Biochemist: The target is the phage gp6-like head-tail connector protein from Clostridium thermobutyricum.

Target sequence: MDILETLKGIIPDVNPSLLNYYVMKAQSYFLSTTNLDLIPDEANFIVIDLALIYLNKFGNEGLSSTSNSGITLNFGTDIPEDTKRAIAKYRRISW

Starting binder: SSAAARRRRRRRLSGSSSASKEEKAYLKAELAEVMKLLQAAGVPAKPYKEAVAMIEDDNFDNLIEDLKKKAAKYPNDPEIQKAIKDLVEDLQ

Predicted complex (target, then binder):
């Protein structure tokens, strides 16, 4: 599954560069939180949901208010508990 | 029968896939003993916080797998082997 192409189909009116930015952020959050090297295919829909959550919360309105002025977005505290729980099921220990 | 067998039977009878707050507290106490032994063997502190989070999130299957893999690295340490075995039994 191509996450970016799937999102382009779901929300075709969103700027592709903005969409790619939040896809990359969602992927990075998933991998860093779980300590995995690769996103399992069955987890792709979780990353899509994450990217949509980011877009809905910080996308068009966030861009107008953040304008790259150094505002730090706290992605960990803004994610719904059900989504956090779904991600957590992929967590591994980083020995 | 052991405490691990009683707890497994209770979860199966209830039909619940999630551990209670009391069960999680017990598992965290066992984890603390495991991590104390592993840290004495040179393991960093960060894995302890990660394992606690896995208990809180009912991520028991992955925690069991990660603990078994770690135990395999200490085949001649009976304290580590027993502590991990006991925790793994209680996670099941």
């Amino acid at each position: 599954m191509d996450i970016l192409e799937t999102l382009k189909g779901i929300i075709p009116d969103v700027n592709p560069s903005l969409l790619n930015y939040y896809v990359m952020k969602a992927q990075s959050y998933f991998l860093s939180t779980t300590n995995l090297d690769l996103i399992p295919d069955e987890a792709n829909f979780i990353v899509i949901d994450l990217a949509l959550i980011y877009l809905n919360k910080f996308g068009n309105e966030g861009l107008s208010s953040t304008s790259n002025s150094g505002i730090t977005l706290n992605f960990g505290t803004d994610i719904p508990e059900d989504t956090k729980r779904a991600i957590a099921k992929y967590r591994r220990i980083s020995w | 029968s052991s405490a691990a067998a009683r707890r497994r039977r209770r979860r199966r009878l209830s039909g619940s896939s999630s551990a209670s707050k009391e069960e999680k507290a017990y598992l965290k106490a066992e984890l603390a003993e495991v991590m104390k032994l592993l840290q004495a063997a040179g393991v960093p502190a960060k894995p302890y916080k990660e394992a606690v989070a896995m208990i809180e999130d009912d991520n028991f299957d992955n925690l069991i797998e990660d603990l078994k893999k770690k135990a395999a690295k200490y085949p001649n340490d009976p304290e580590i082997q027993k502590a991990i075995k006991d925790l793994v039994e209680d996670l099941q």

Structural biologist: Every structure and effect on binding here comes from computation, not experiment.

Biochemist: What does E50I+E65W do to the binder?

Structural biologist: It is predicted to be strongly deleterious, with no reliable bound model. In helix 3, Glu50 hydrogen-bonds to the target's Asn35 and Ser94; in helix 4, Glu65 forms a salt bridge with its Arg92. Neither replacement can supply those bonds, though either could be responsible.

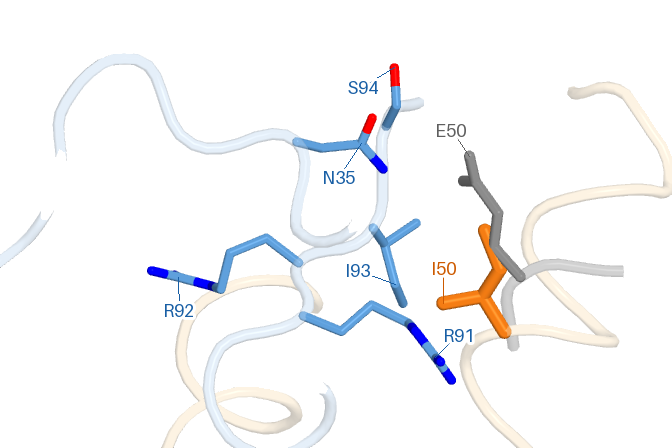
E50I near target Asn35 and Ser94, with the old side chain gray, the new one orange and target residues blue. Here and below, any dashes link polar atoms that lie close in one sampled model; only those that persist from model to model count as bonds in the text.

Biochemist: And A53I, in helix 3?

Structural biologist: Predicted binding is improved. Alanine hardly reaches the target's Arg91, whereas isoleucine rests against it. That nonpolar contact apparently outweighs losing the Glu50 side-chain bond to target Ser94 and the Asp57 salt bridge to Arg91. This mutant becomes the baseline.

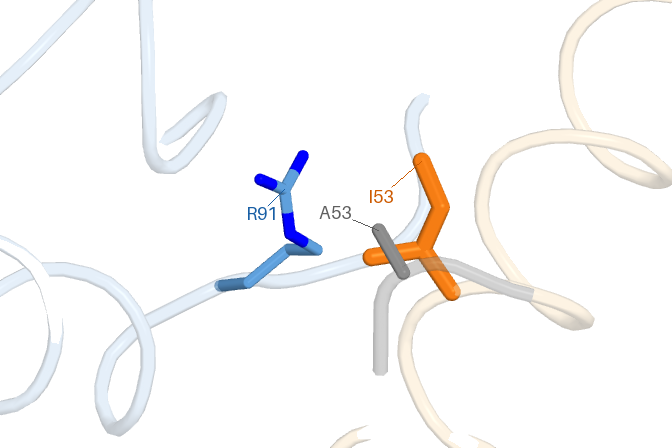
A53I beside target Arg91.

Biochemist: What about its neighbor, with M54W?

Structural biologist: Predicted affinity is far lower, and the binder cannot be placed with confidence. Met54 nestles against the target's Arg91, Arg92 and Ile93. A rigid indole probably cannot fit where the flexible methionine does.

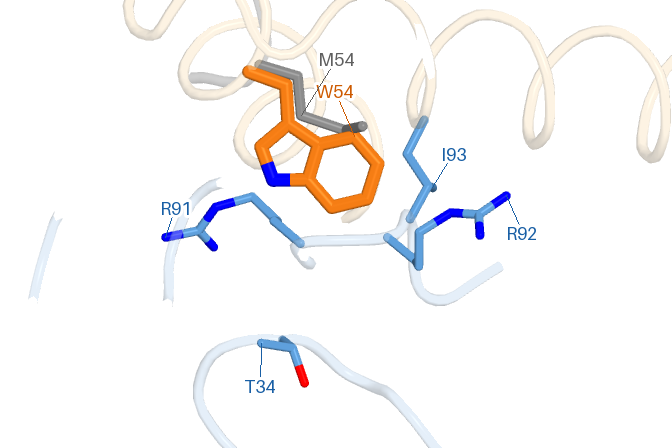
M54W laid onto the earlier design's pose, near target Arg91, Arg92 and Ile93.

Biochemist: How does I53W+N62E fare?

Structural biologist: It is computed to be very unfavorable, leaving the binding mode uncertain. In helix 4, Asn62 hydrogen-bonds to the target backbone at Lys89 and Arg91. Glutamate lacks its amide donor, and tryptophan may crowd Arg91, but the effects cannot be separated.

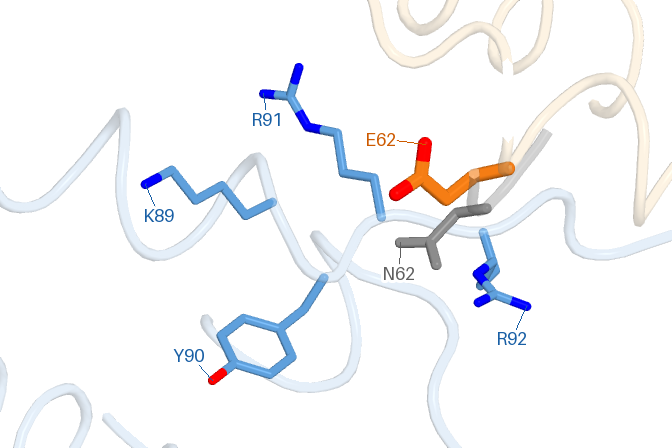
N62E near target Lys89, Arg91 and Arg92.

Biochemist: What happens with D66S?

Structural biologist: This edit is predicted to impair binding severely; no credible complex emerges. From helix 4, Asp66 pairs with the target's Arg92, hydrogen-bonds to its Ile93 backbone and lies against both. Serine presumably lacks the charge and reach for that role.

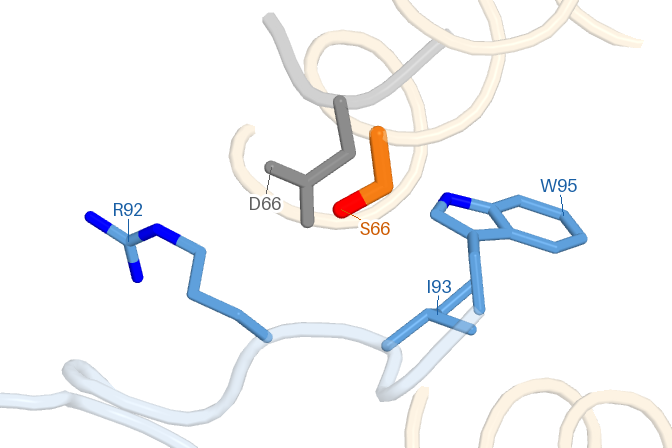
D66S near target Arg92, Ile93 and Trp95.

Biochemist: And N59G+N62V?

Structural biologist: Predicted binding is greatly reduced, without a dependable pose. Asn59, in the loop before helix 4, bonds to the target backbone at Ala88, next to the stretch Asn62 holds. Removing both amides probably leaves that backbone unanchored.

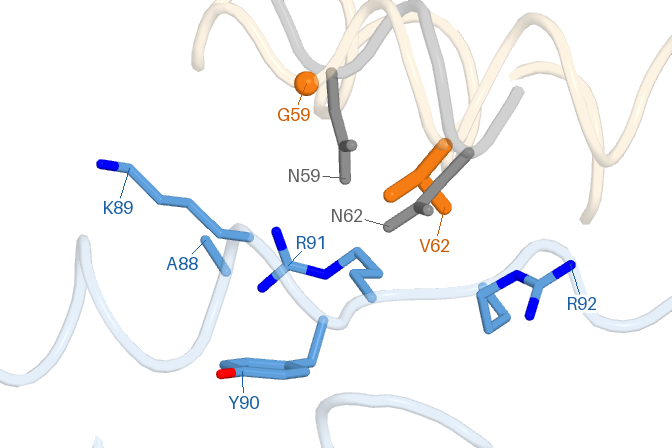
N59G+N62V near target Ala88, Lys89 and Arg91.

Biochemist: What comes of E50K+D57E?

Structural biologist: The pair is predicted to be highly deleterious, and its placement is unresolved. Lysine replaces the carboxylate bonded to target Asn35 and the Ser94 backbone, putting positive charge near an arginine-rich loop. Asp57 only grazes target Ala88, so I suspect E50K more, without proof.

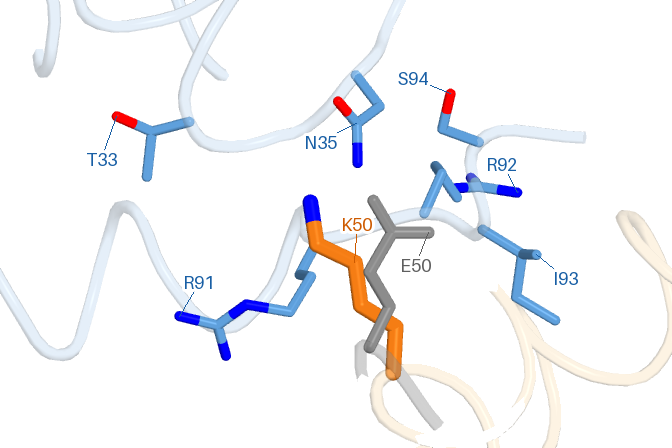
E50K near target Asn35, Arg91 and Ser94.

Biochemist: Suppose E65W comes alone?

Structural biologist: Predicted affinity is lower. The salt bridge to target Arg92 gives way to a glancing contact, and Asp57 pairing again with target Arg91 evidently does not compensate. The milder loss suggests that E50I contributed to the first mutant's collapse.

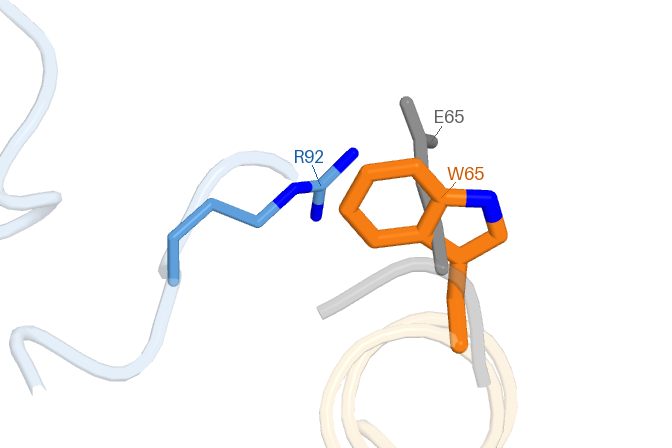
E65W beside target Arg92.

Biochemist: How about V43L+I53A?

Structural biologist: It is computed to be unfavorable. Leu43, in the loop before helix 3, meets the target's Trp95 as valine does. However, Ala53 loses contact with target Arg91, and Pro47 with target Ile93. Undoing the earlier A53I gain could explain the result.

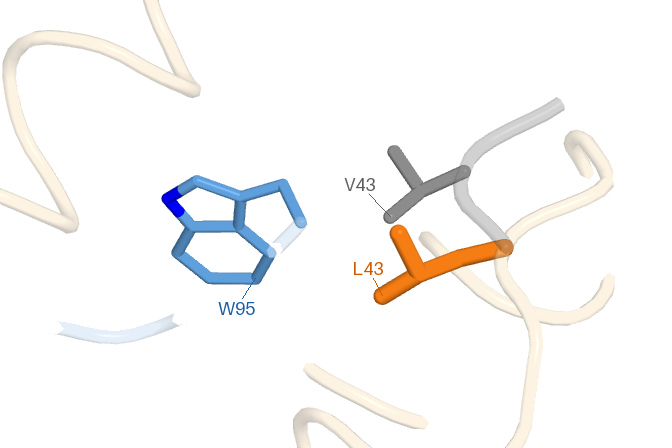
V43L beside target Trp95.

Biochemist: And P47E+L67M?

Structural biologist: Predicted binding is reduced. Glu47 keeps proline's contacts with target Ile93 and Trp95, Met67 gains a fuller contact with Trp95, and hydrogen bonds to the target appear elsewhere. The contacts do not explain the loss, though a charge may sit poorly against those nonpolar side chains.

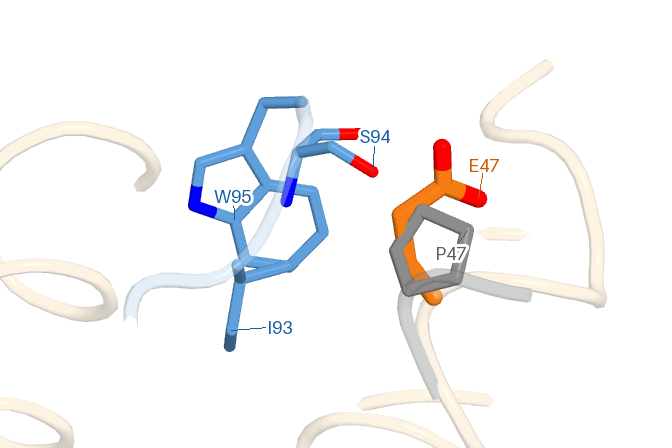
P47E near target Ile93, Ser94 and Trp95.

Biochemist: What does V43A+A51G give?

Structural biologist: Much lower predicted affinity, and no trustworthy complex. Val43 leans on the target's Trp95, while Ala51 just brushes its Ile93. Trimming them may loosen the nonpolar cradle, and glycine may also destabilize helix 3.

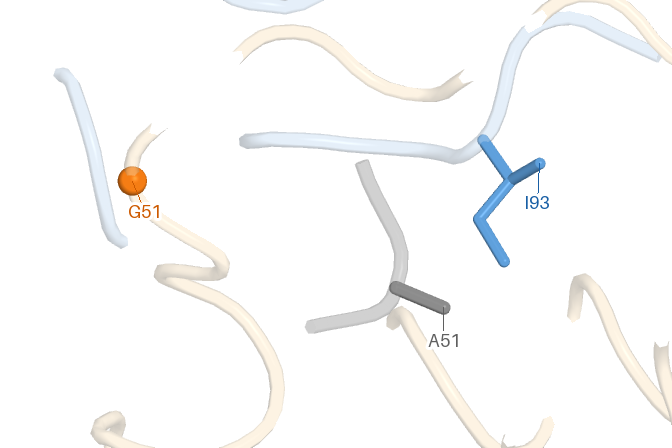
A51G laid onto the earlier design's pose, beside target Ile93.

Biochemist: What about K46M+M54F?

Structural biologist: This mutant is predicted to impair binding sharply, with no convincing arrangement. Lys46, in helix 3, scarcely meets target Asn35, whereas Met54 is central. Together with M54W, this suggests that aromatic rings fit badly at 54, although K46M may contribute.

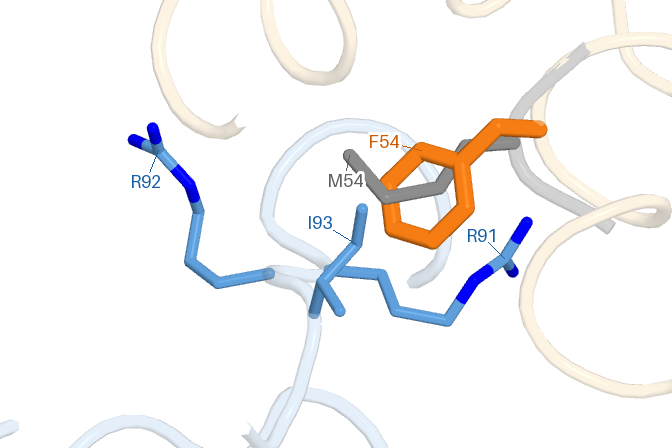
M54F near target Arg91, Arg92 and Ile93.

Biochemist: And I53L+D57Y?

Structural biologist: It is predicted to be beneficial. Leu53 maintains the contact with target Arg91, while Tyr57 lies against the target helix at Arg85 and Ala88, which aspartate hardly reaches. Glu50 also regains its bond to target Ser94. The ring's added surface is a plausible cause, but neither edit is isolated. Both enter the baseline.

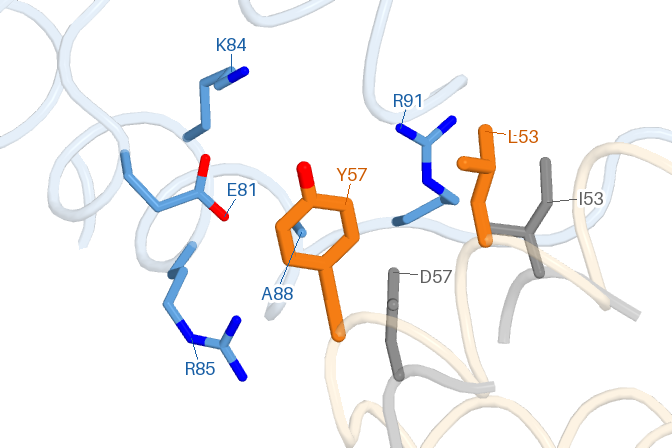
I53L+D57Y near target Arg85, Ala88 and Arg91.

Biochemist: How does K46L+E56K compare?

Structural biologist: Predicted binding is essentially unchanged. Leu46 skims target Ser94, and position 56 trades a marginal contact with target Arg85 for one with Glu81. Both positions seem peripheral here, and the baseline stays.

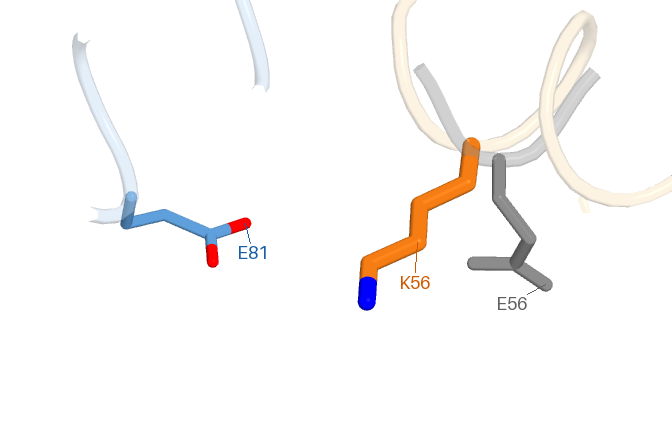
E56K beside target Glu81.

Biochemist: And K46L+P47N?

Structural biologist: That is computed to be strongly unfavorable. Leu46 has no lasting target contact and Asn47 still meets target Ile93 and Trp95, so the contacts explain little. K46L was tolerated with E56K, which points toward P47N. Both replacements of Pro47 are polar, and may suit this greasy patch poorly or alter the start of helix 3.

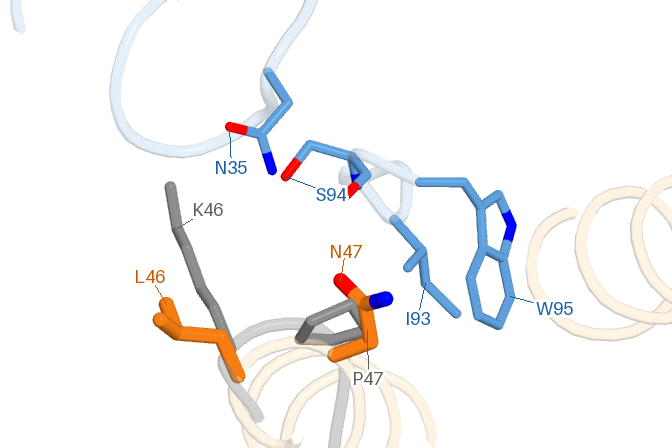
K46L+P47N near target Asn35, Ile93 and Trp95.

Biochemist: What does D66Y do?

Structural biologist: Predicted binding is drastically reduced, and the pose is uncertain. Tyrosine removes the carboxylate that engages target Arg92 and the Ile93 backbone. Since small serine fares similarly, lost charge and bonding seem a likelier explanation than bulk alone.

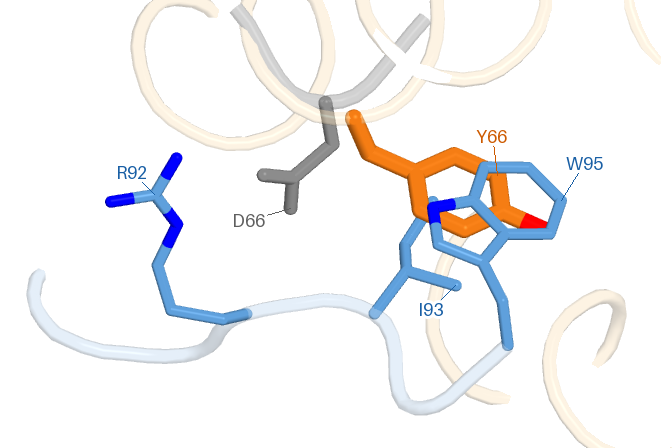
D66Y laid onto the earlier design's pose, near target Arg92, Ile93 and Trp95.

Biochemist: And E50D+K70R?

Structural biologist: The pair is predicted to improve binding. Asp50 gives up the bond to the target's Ser94 side chain but keeps those to Asn35 and the Ser94 backbone, adding a salt bridge with Arg91 and contact with Ile93. In helix 4, Arg70 lies against target Trp95 as lysine does. Binder Lys46 now bonds to Asn35, while binder Met35 leaves Trp95. The shorter acid may fit better, though the credit cannot be divided. Both edits join the baseline.

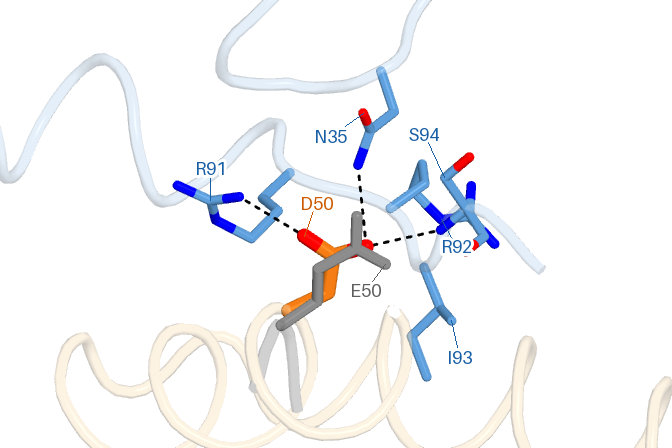
E50D near target Asn35, Arg91, Ile93 and Ser94.

Biochemist: Which design is best overall?

Structural biologist: That one, carrying E50D+A53L+D57Y+K70R relative to the start. Its predicted affinity is far higher, and its interface is modelled with confidence.

Final binder: SSAAARRRRRRRLSGSSSASKEEKAYLKAELAEVMKLLQAAGVPAKPYKDAVLMIEYDNFDNLIEDLKKRAAKYPNDPEIQKAIKDLVEDLQ

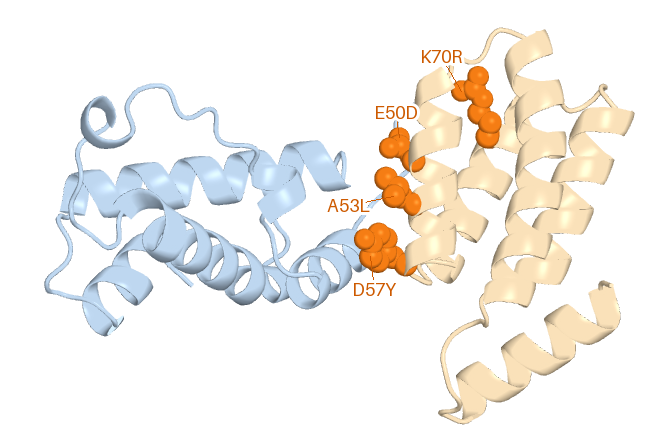
The final complex, with the target pale blue, the binder pale orange and side chains that differ from the start as orange spheres.

Biochemist: So what does this target want from a binder?

Structural biologist: The predictions favor gripping its tail, from Arg91 to Trp95, and the preceding helix. Binder Leu38, Val43, Pro47 and Arg70 surround target Trp95. Flexible Met54 covers target Arg91 through Ile93, leucine or isoleucine at 53 meets Arg91, and Tyr57 covers Arg85 and Ala88.

Around these contacts, they favor acids facing the target's arginines: Asp50 for Arg91, Asp58 for Arg85, and Glu65 and Asp66 for Arg92. The binder's Asn59 and Asn62 supply amides for the target backbone.

The clearest things to avoid are tryptophan at 54 and loss of the acid at 65 or 66. On evidence from paired edits only, the predictions also disfavor phenylalanine at 54, a nonpolar or positive residue at 50, polar replacements for Pro47, shrinking Val43 and Ala51, and removing the backbone-binding asparagines.